# Replacements in an antibody Fv against nitrogen regulatory protein P-II

A tyrosine stands out on one helix of the target, nitrogen regulatory protein P-II, and all three heavy-chain CDR loops of the starting antibody reach it. The site also takes in a second helix and the loop that follows it.

Target: MKKVEAIIHSYKIEEVKLALVNVGIIGMTISELKGFGSQKGVTTRYRGSEYKVEFLPKIKVEIVVDDEQADYIVQQISLAARTGEIGDGKIFVRPINNVIRIRTNEQGIAAM

Starting Fv: VH: EVTLKESGPALVKPTQTLTLTCTFSGFSRSESPGVLGWIRQPPGKALEWLANIYLNDRKAYNPSLKNRLTISKDTSKNQVVLTMTNMDPVDTATYYCARLLLDSYEVWGQGTMVTVSS VL: DIQMTQSPSSLSASVGDRVTITCLASEDVRIFLAWYQQKPGKAPKLLIYAADNLESGVPSRFSGSGSGTDYTLTISSLQPEDFATYYCQQILLLTVTFGGGTKVEIK

Predicted structure:
Amino acid sequence: MKKVEAIIHSYKIEEVKLALVNVGIIGMTISELKGFGSQKGVTTRYRGSEYKVEFLPKIKVEIVVDDEQADYIVQQISLAARTGEIGDGKIFVRPINNVIRIRTNEQGIAAM
Amino acid sequence: EVTLKESGPALVKPTQTLTLTCTFSGFSRSESPGVLGWIRQPPGKALEWLANIYLNDRKAYNPSLKNRLTISKDTSKNQVVLTMTNMDPVDTATYYCARLLLDSYEVWGQGTMVTVSS
Amino acid sequence: DIQMTQSPSSLSASVGDRVTITCLASEDVRIFLAWYQQKPGKAPKLLIYAADNLESGVPSRFSGSGSGTDYTLTISSLQPEDFATYYCQQILLLTVTFGGGTKVEIK
Repeated sequence: MKKVEAIIHSYKIEEVKLALVNVGIIGMTISELKGFGSQKGVTTRYRGSEYKVEFLPKIKVEIVVDDEQADYIVQQISLAARTGEIGDGKIFVRPINNVIRIRTNEQGIAAM
Repeated sequence: EVTLKESGPALVKPTQTLTLTCTFSGFSRSESPGVLGWIRQPPGKALEWLANIYLNDRKAYNPSLKNRLTISKDTSKNQVVLTMTNMDPVDTATYYCARLLLDSYEVWGQGTMVTVSS
Repeated sequence: DIQMTQSPSSLSASVGDRVTITCLASEDVRIFLAWYQQKPGKAPKLLIYAADNLESGVPSRFSGSGSGTDYTLTISSLQPEDFATYYCQQILLLTVTFGGGTKVEIK
């Protein structure tokens, strides 16, 4: 099983949600974030002013999928979130050891 | 490279059930094709969507045909199967298997011609 | 169901012409609209996805535009290999609909 975590523009959340629902994803978690380091354009020094760090609003989308679905889901999110400009974000893919459904104690794929 | 190949009978008699198989390849053993669907095209006519099989075994069918269609996936054989009951001469068409990504079918099979006649 | 009305149903044009094909949806399809080219005896080929994104390997003379219910495919300078039938297609809530097609013929 893999966890897919996408950090995207906040204004792309509806497109990404629809893209995932349209391929059968029934559960996802979203979190509101502020981020720096995914975007370059705010580090410019201007007329002797100090370097200014600006955190920008982002959305994190988290999904757990079967190993064989991960690449497809990454493509779905990437295509839905892409603008082609700096700051489009990143997708992280990591293995997870187990999933446990709190209500039933079902484990692994059965808890999904 | 992802490839799709349709197989099934070229000729079906009226009232019979059509079974079409889409075999997919070009994925590693740890990957799935994602979403696959079936589209048909009667000779000289427009494309008509039939069915998709989505992730987590969700399915959707053309509403005008849903009582006649069943789509299923056999991951052990790398196959998606469409059945269509009570075939009629108007169902004569080329049947395509295709892979959906985002909002569109990016990979298509070559298609298989199915003729329905007595 | 969402209905897709594609117009014109056919057109004749010369090499070098600008060609515009329209697709009207009965409901807002949220830019999830694709365009395909199909030549006789061949499977459809994806040109444009998500209203205005050019598929890899498709010539830049093809472009898509639109939002909501109104979408347009434009060929800026028609080439001999562009004589084909073009289809729009939408997906909303797991359900897919194709337009009726537009046949582009040599004048």

All structures and binding outcomes here are computed from modelled interfaces, not measured. Binder residues are marked HC (heavy chain) or LC (light chain) and numbered sequentially along each chain. Unmarked residues, such as that tyrosine, Tyr72, are the target's. Each mutant is built on the reference, the best design so far.

## Isoleucine in place of HC Leu55

Should the binder carry this isoleucine, its predicted affinity holds roughly steady, so the reference stays. Both CDR-H2 residues hydrogen-bond to Val23, backbone to backbone, and touch Ile25, Tyr72 and Ile73. Isoleucine trades packing on Val23 for Gln69, and the largely nonpolar patch appears to accept either isomer.

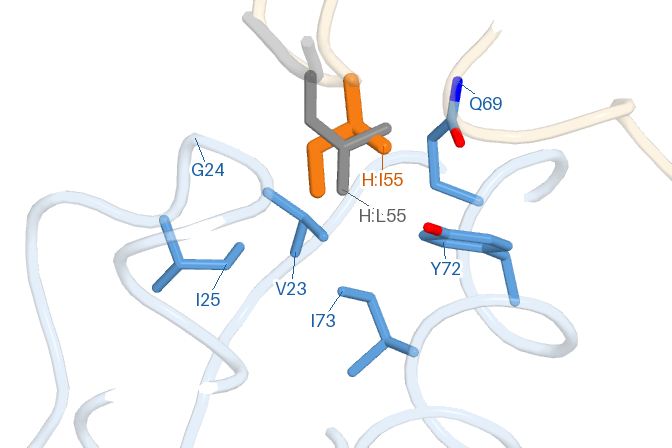
Isoleucine (orange) in place of HC Leu55 (gray), with target residues including Val23, Ile25, Tyr72 and Ile73 in blue. The close-ups each come from a single predicted structure, whose polar contacts are dashed; only those that persist from model to model count as bonds in the text.

## Histidine in place of HC Ser30

Once this histidine is in CDR-H1, computed affinity is about unchanged, and serine stays. The backbone hydrogen bond to Glu68 gives way to glancing contact with Asp67 and Glu68, suggesting that this bond contributes little.

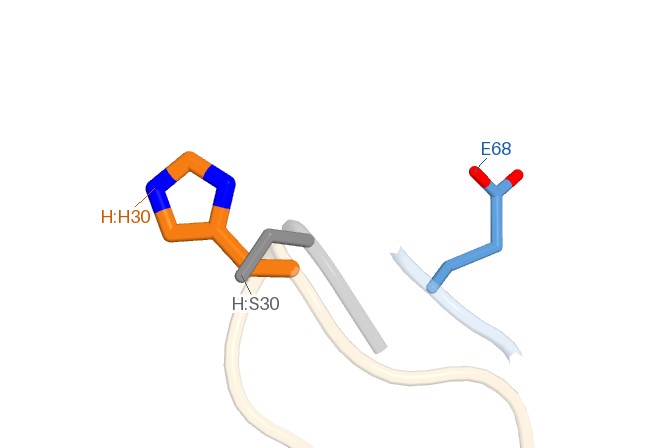
Histidine in place of HC Ser30, beside target Glu68.

## Threonine in place of LC Leu94

The predicted effect of this threonine is neutral for binding, and it is not kept. Both CDR-L3 side chains rest against Asn22, so the smaller, more polar one seems to do the same job.

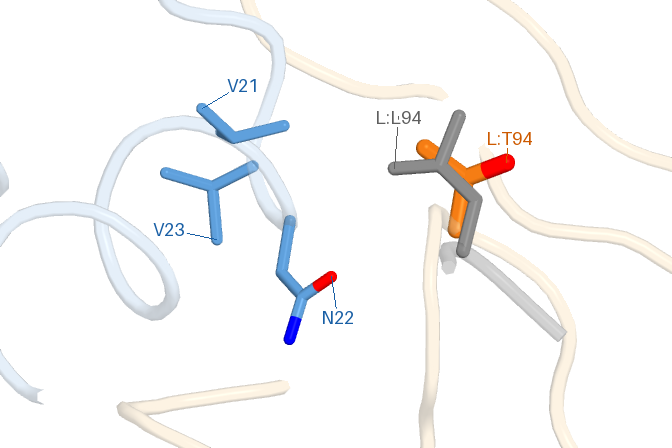
Threonine in place of LC Leu94, with target Val21, Asn22 and Val23.

## Phenylalanine in place of HC Asp103

With this phenylalanine, the modelled binding outlook is positive, and the mutant becomes the reference. The CDR-H3 aspartate has no stable partner, whereas the ring reaches Ala19 on one helix and Gln76 and Leu79 on the other. Covering the surface between them with a large nonpolar group probably explains the gain. Elsewhere, the HC Val35 backbone gains a hydrogen bond to Tyr72, while HC Asn56 loses its bond to Gly24.

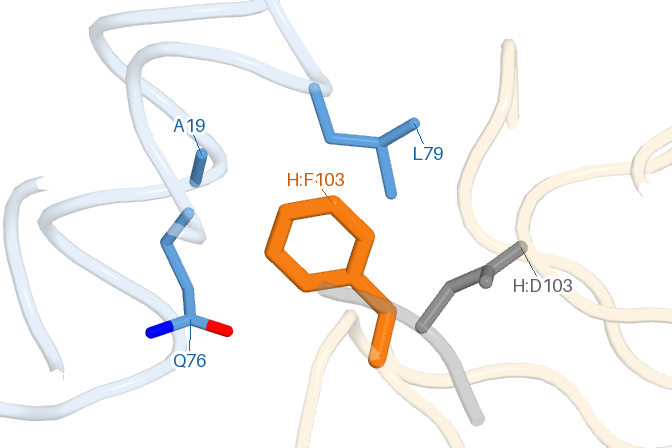
Phenylalanine in place of HC Asp103, with target Ala19, Gln76 and Leu79.

## Isoleucine in place of HC Leu55, tyrosine in place of HC Leu101 and LC Arg30

Placed in the reference, these replacements seem inconsequential for predicted binding and are set aside. HC Ile55 keeps the Val23 backbone bond but leaves Tyr72, and HC Tyr101 in CDR-H3 adds Gln75. In CDR-L1, LC Tyr30 gives up Glu14 and the Glu15 salt bridge while reaching Leu18. Gains and losses may cancel.

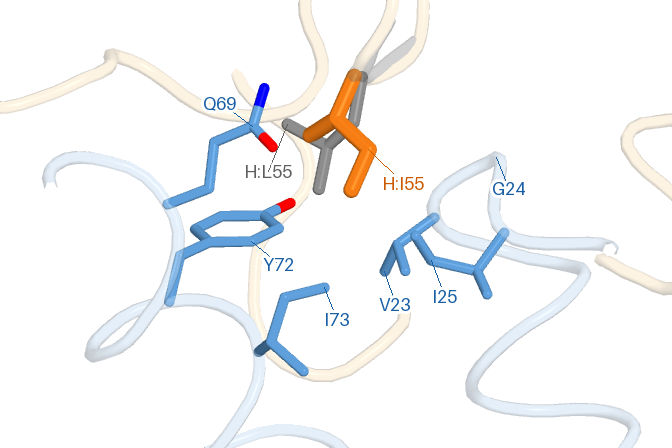
Isoleucine in place of HC Leu55, with target Val23, Gly24, Ile25, Gln69, Tyr72 and Ile73.

## Tyrosine in place of HC Leu101, phenylalanine in place of HC Tyr105, glutamine in place of LC Leu94

Against the reference, the predicted binding advantage goes to the mutant, and all three replacements carry forward. HC Tyr101 extends from Tyr72 to Gln75 and Gln76. LC Gln94 keeps the backbone bond to Asn22 and adds a hydrogen bond to the Val21 backbone, which a leucine side chain cannot make. HC Phe105, like the tyrosine before it, has no lasting target contact. The wider ring and the new amide are plausible contributors, but neither is isolated.

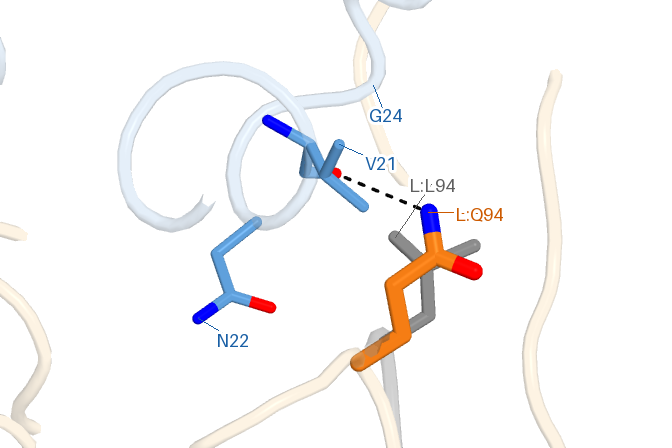
Glutamine in place of LC Leu94, with target Val21, Asn22 and Gly24.

## Asparagine in place of LC Arg30

Should the binder carry this asparagine, its predicted affinity falls sharply, so arginine stays. Arginine lies against Glu14 and forms a salt bridge with Glu15, while the mutant cannot be placed reliably on the target. Asparagine lacks both charge and reach. Since tyrosine here is tolerated in an earlier combination, lost charge may not be the whole cause.

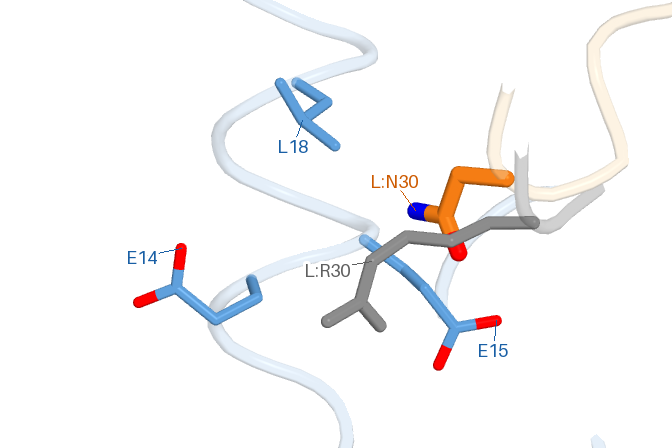
Asparagine in place of LC Arg30, with target Glu14, Glu15 and Leu18.

## Phenylalanine in place of HC Tyr101

Once this phenylalanine is in the sequence, expected affinity is much the same, and tyrosine remains. Either ring lies along Tyr72, Gln75 and Gln76, so the hydroxyl looks dispensable.

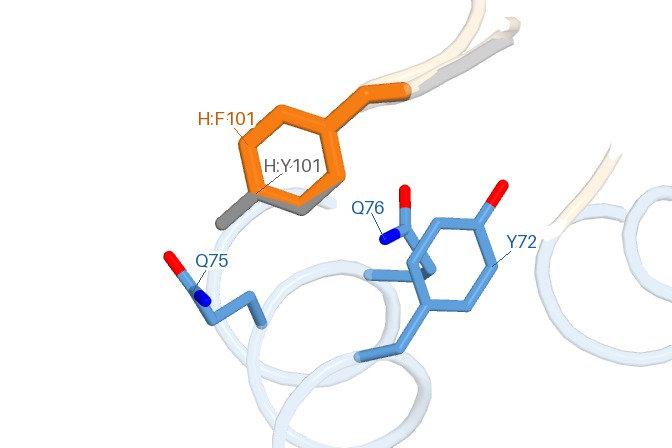
Phenylalanine in place of HC Tyr101, with target Tyr72, Gln75 and Gln76.

## Lysine in place of HC Tyr54, valine in place of LC Phe32 and LC Asn53

The computed effect of this set is strongly unfavorable for binding, and it is dropped. In the reference, HC Tyr54 in CDR-H2 covers Asn22 through Gly24, LC Phe32 in CDR-L1 covers Glu15, Leu18 and Ala19, and LC Asn53 in CDR-L2 grazes Leu79. The mutant yields no trustworthy complex. Removing two interface rings and putting a charge near Val23 could each contribute.

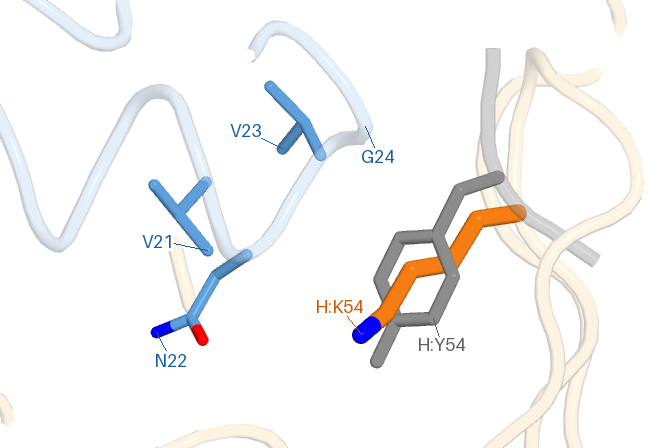
Lysine in place of HC Tyr54, with target Val21 through Gly24.

## Glycine in place of HC Phe103

With this glycine, the predicted binding outlook is strongly negative, and phenylalanine stays. Packing across Ala19, Gln76 and Leu79 shrinks to a brush with Gln76, and HC Val35 loses its hold on Tyr72. The ring apparently both fills the space between the helices and helps seat the neighboring loop.

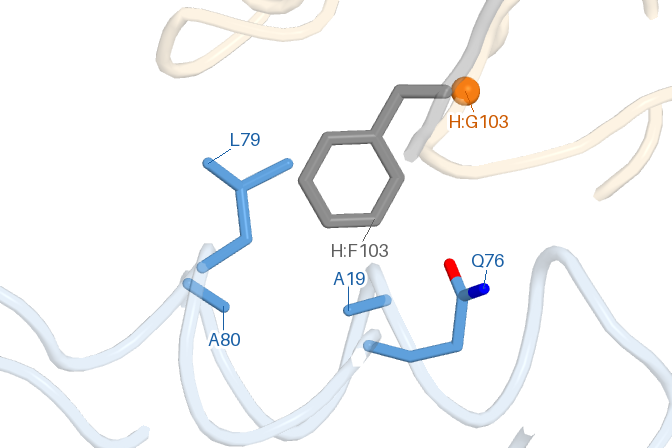
Glycine in place of HC Phe103, with target Ala19, Gln76, Leu79 and Ala80.

## Valine in place of HC Ser32

This CDR-H1 valine seems to make little difference to modelled binding and is not adopted. It still touches Glu68 and gains Tyr72, but loses Gln69 and the backbone bond to Glu68. HC Arg99 also leaves Tyr72, so the added nonpolar contact may only offset the losses.

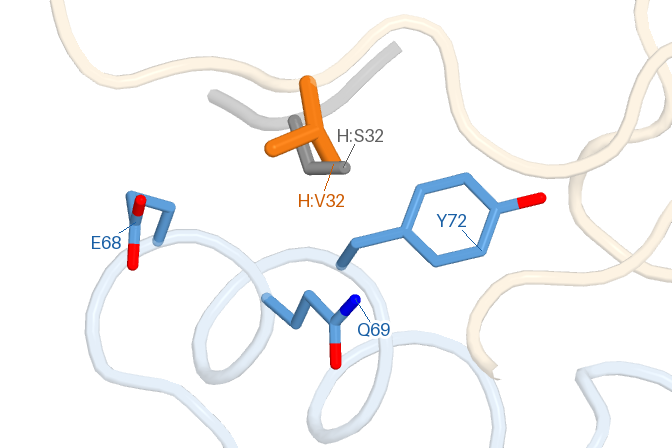
Valine in place of HC Ser32, with target Glu68, Gln69 and Tyr72.

## Leucine in place of HC Phe103

Between this mutant and the reference, predicted binding heavily favors the reference, which stands. Leucine touches Ala19 and Asn22 but misses Gln76 and Leu79, and the HC Val35 bond to Tyr72 disappears again. Hydrophobicity alone appears insufficient, and spanning both helices probably takes the ring's length and flat face.

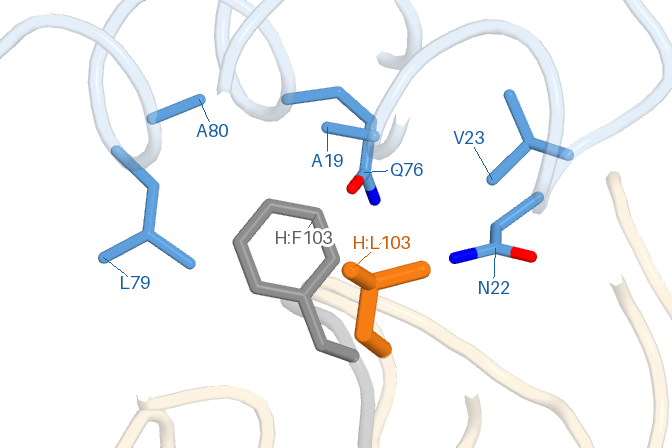
Leucine in place of HC Phe103, with target residues including Ala19, Asn22, Gln76 and Leu79.

## Glutamine in place of HC Asn56, glutamate in place of HC Arg58, isoleucine in place of HC Arg99

Should the binder carry these replacements, its expected affinity falls, so none is kept. In CDR-H2, HC Gln56 firms up a faint contact with Ile25, but HC Glu58 holds only Gly24 and loses Ile26. In CDR-H3, HC Ile99 no longer reaches Tyr72. Shortening the arginines or removing their charge may be responsible, though the effects cannot be separated.

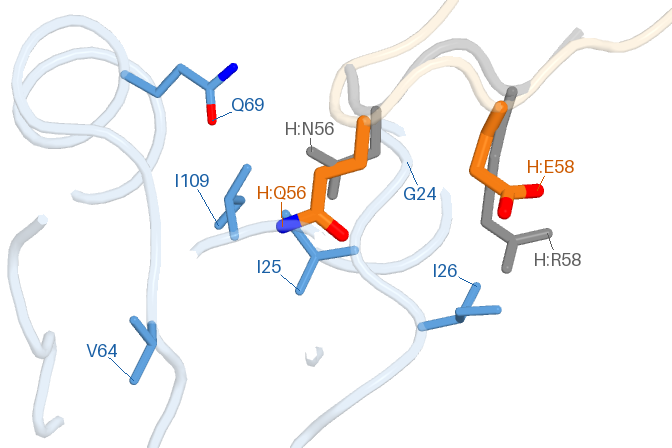
Glutamine in place of HC Asn56 and glutamate in place of HC Arg58, with target residues including Gly24, Ile25 and Ile26.

## Histidine in place of HC Leu55, valine in place of HC Asn56, tyrosine in place of LC Arg30

Once these are in the sequence, predicted affinity is far lower, and the reference stays. HC His55 retains only Gln69, losing Tyr72, Ile73 and Val23, backbone bond included. HC Val56 is as peripheral as the asparagine, and LC Tyr30 trades the salt bridge for Leu18. Because that tyrosine also appears in a neutral mutant, a polar imidazole on the nonpolar patch is the likelier cause, though an unproven one.

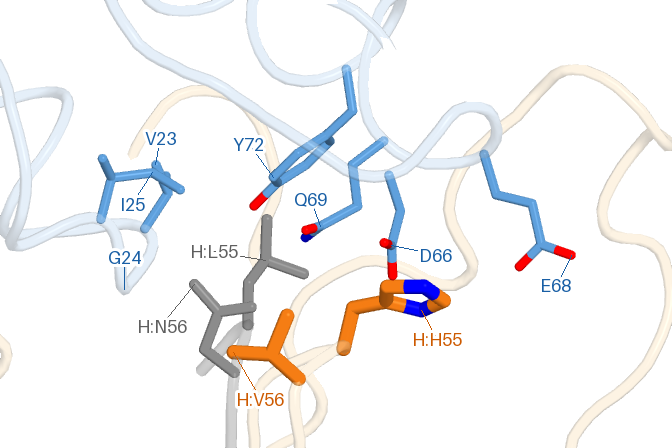
Histidine in place of HC Leu55 and valine in place of HC Asn56, with target residues including Val23, Gln69 and Tyr72.

## Glycine in place of HC Arg99, isoleucine in place of HC Leu102, aspartate in place of LC Leu93

The modelled effect of this combination is very unfavorable for binding, and it is discarded. HC Gly99 loses Tyr72. HC Ile102, also in CDR-H3, keeps Leu79 and its backbone bond to Gln76 but stops packing against Gln75 and Gln76. In CDR-L3, LC Asp93 leaves the nonpolar Val21 and only skims Asn22. Packing thins at each position, so no single replacement takes the blame.

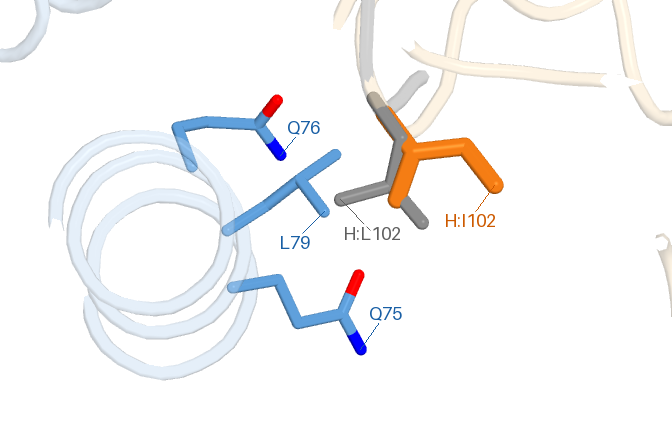
Isoleucine in place of HC Leu102, with target Gln75, Gln76 and Leu79.

## Leucine in place of HC Tyr54

This leucine seems favorable to predicted binding, and the mutant becomes the reference. It keeps Val23 and Gly24 and releases Asn22, which also loses its bond to the LC Leu92 backbone. Meanwhile HC Leu55 gains Ile25, HC Asn56 hydrogen-bonds to Gln69, and HC Phe103 reaches Ala80. The benefit looks indirect: a smaller side chain, still nonpolar, may let other residues settle closer.

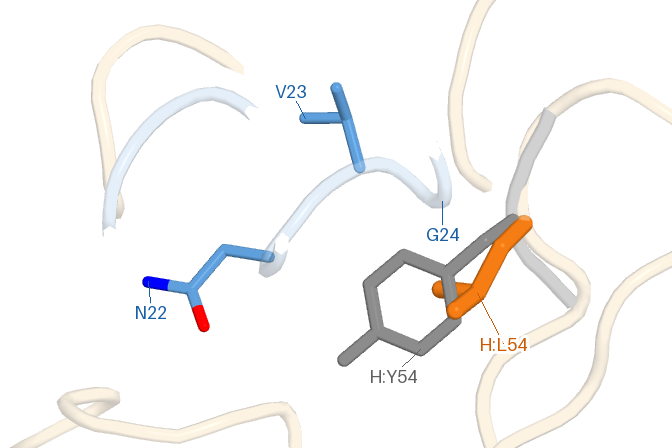
Leucine in place of HC Tyr54, with target Asn22, Val23 and Gly24.

## Threonine in place of HC Ser30, proline in place of HC Arg58, phenylalanine in place of LC Arg30

Against this mutant, the reference has the computed binding advantage and is retained. HC Thr30 grazes Glu68 as serine does. HC Pro58 loses Ile26 and the hydrogen bond to the Gly24 backbone, for which it has no donor. LC Phe30 adds Leu18 but cannot form the Glu15 salt bridge. Either lost arginine could account for the decline.

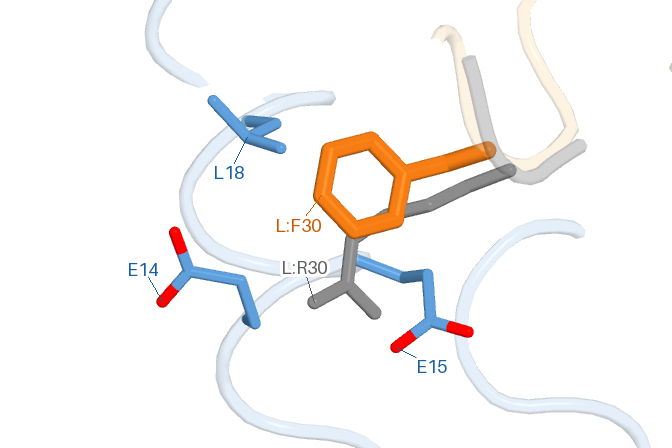
Phenylalanine in place of LC Arg30, with target Glu14, Glu15 and Leu18.

## Tryptophan in place of HC Arg99, methionine in place of HC Leu100, asparagine in place of HC Phe103

Should CDR-H3 carry these replacements, predicted affinity falls, so they are left out. HC Trp99 hardly reaches Tyr72, while HC Met100 preserves the backbone bond to it. HC Asn103 hydrogen-bonds to Asn22 and Gln76 but abandons Ala19, Leu79 and Ala80. Those bonds may partly repay the lost ring, although the accompanying replacements leave this uncertain.

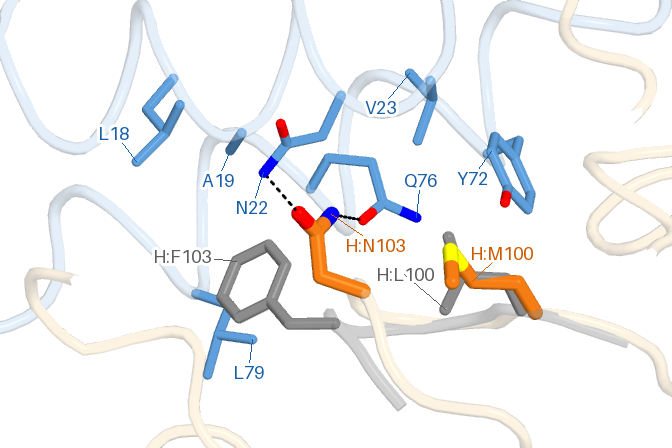
Asparagine in place of HC Phe103 and methionine in place of HC Leu100, with target residues including Ala19, Asn22, Tyr72 and Gln76.

## The final design

The best design carries HC Leu54, HC Tyr101, HC Phe103, HC Phe105 and LC Gln94. It is predicted to bind far better than the start, with a confidently modelled interface.

Final Fv: VH: EVTLKESGPALVKPTQTLTLTCTFSGFSRSESPGVLGWIRQPPGKALEWLANILLNDRKAYNPSLKNRLTISKDTSKNQVVLTMTNMDPVDTATYYCARLYLFSFEVWGQGTMVTVSS VL: DIQMTQSPSSLSASVGDRVTITCLASEDVRIFLAWYQQKPGKAPKLLIYAADNLESGVPSRFSGSGSGTDYTLTISSLQPEDFATYYCQQILLQTVTFGGGTKVEIK

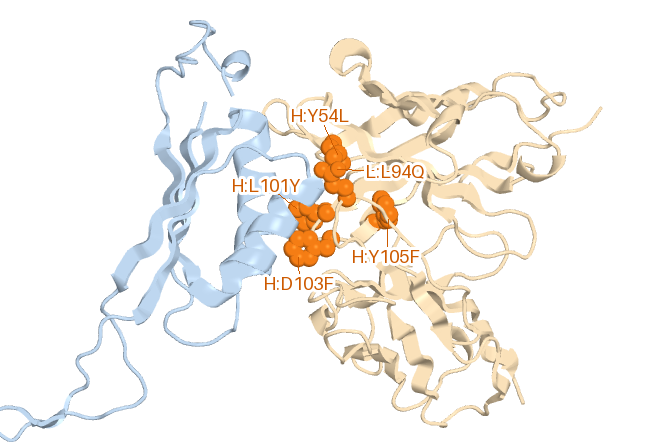
The final complex, with the target pale blue, the binder pale orange and side chains that differ from the start as orange spheres.

## What the target wants

The predictions most clearly favor phenylalanine at HC 103, bridging Ala19 to Gln76, Leu79 and Ala80. Along the Tyr72 helix they accept tyrosine or phenylalanine at HC 101, between backbone hydrogen bonds from HC Leu100 and HC Leu102. Around Val23 they favor aliphatic side chains: leucine at HC 54, and leucine or isoleucine at HC 55.

At the edges, the favored design uses long polar side chains: LC Arg30 at Glu14 and Glu15, HC Arg58 at Gly24, HC Arg99 at Tyr72 and LC Gln94 at Val21. Support for the last three comes only from combined replacements.

The predictions argue against glycine or leucine at HC 103 and asparagine at LC 30. More tentatively, they discourage polar or charged groups at HC 54, HC 55 and LC 93, and removing the ring of LC Phe32.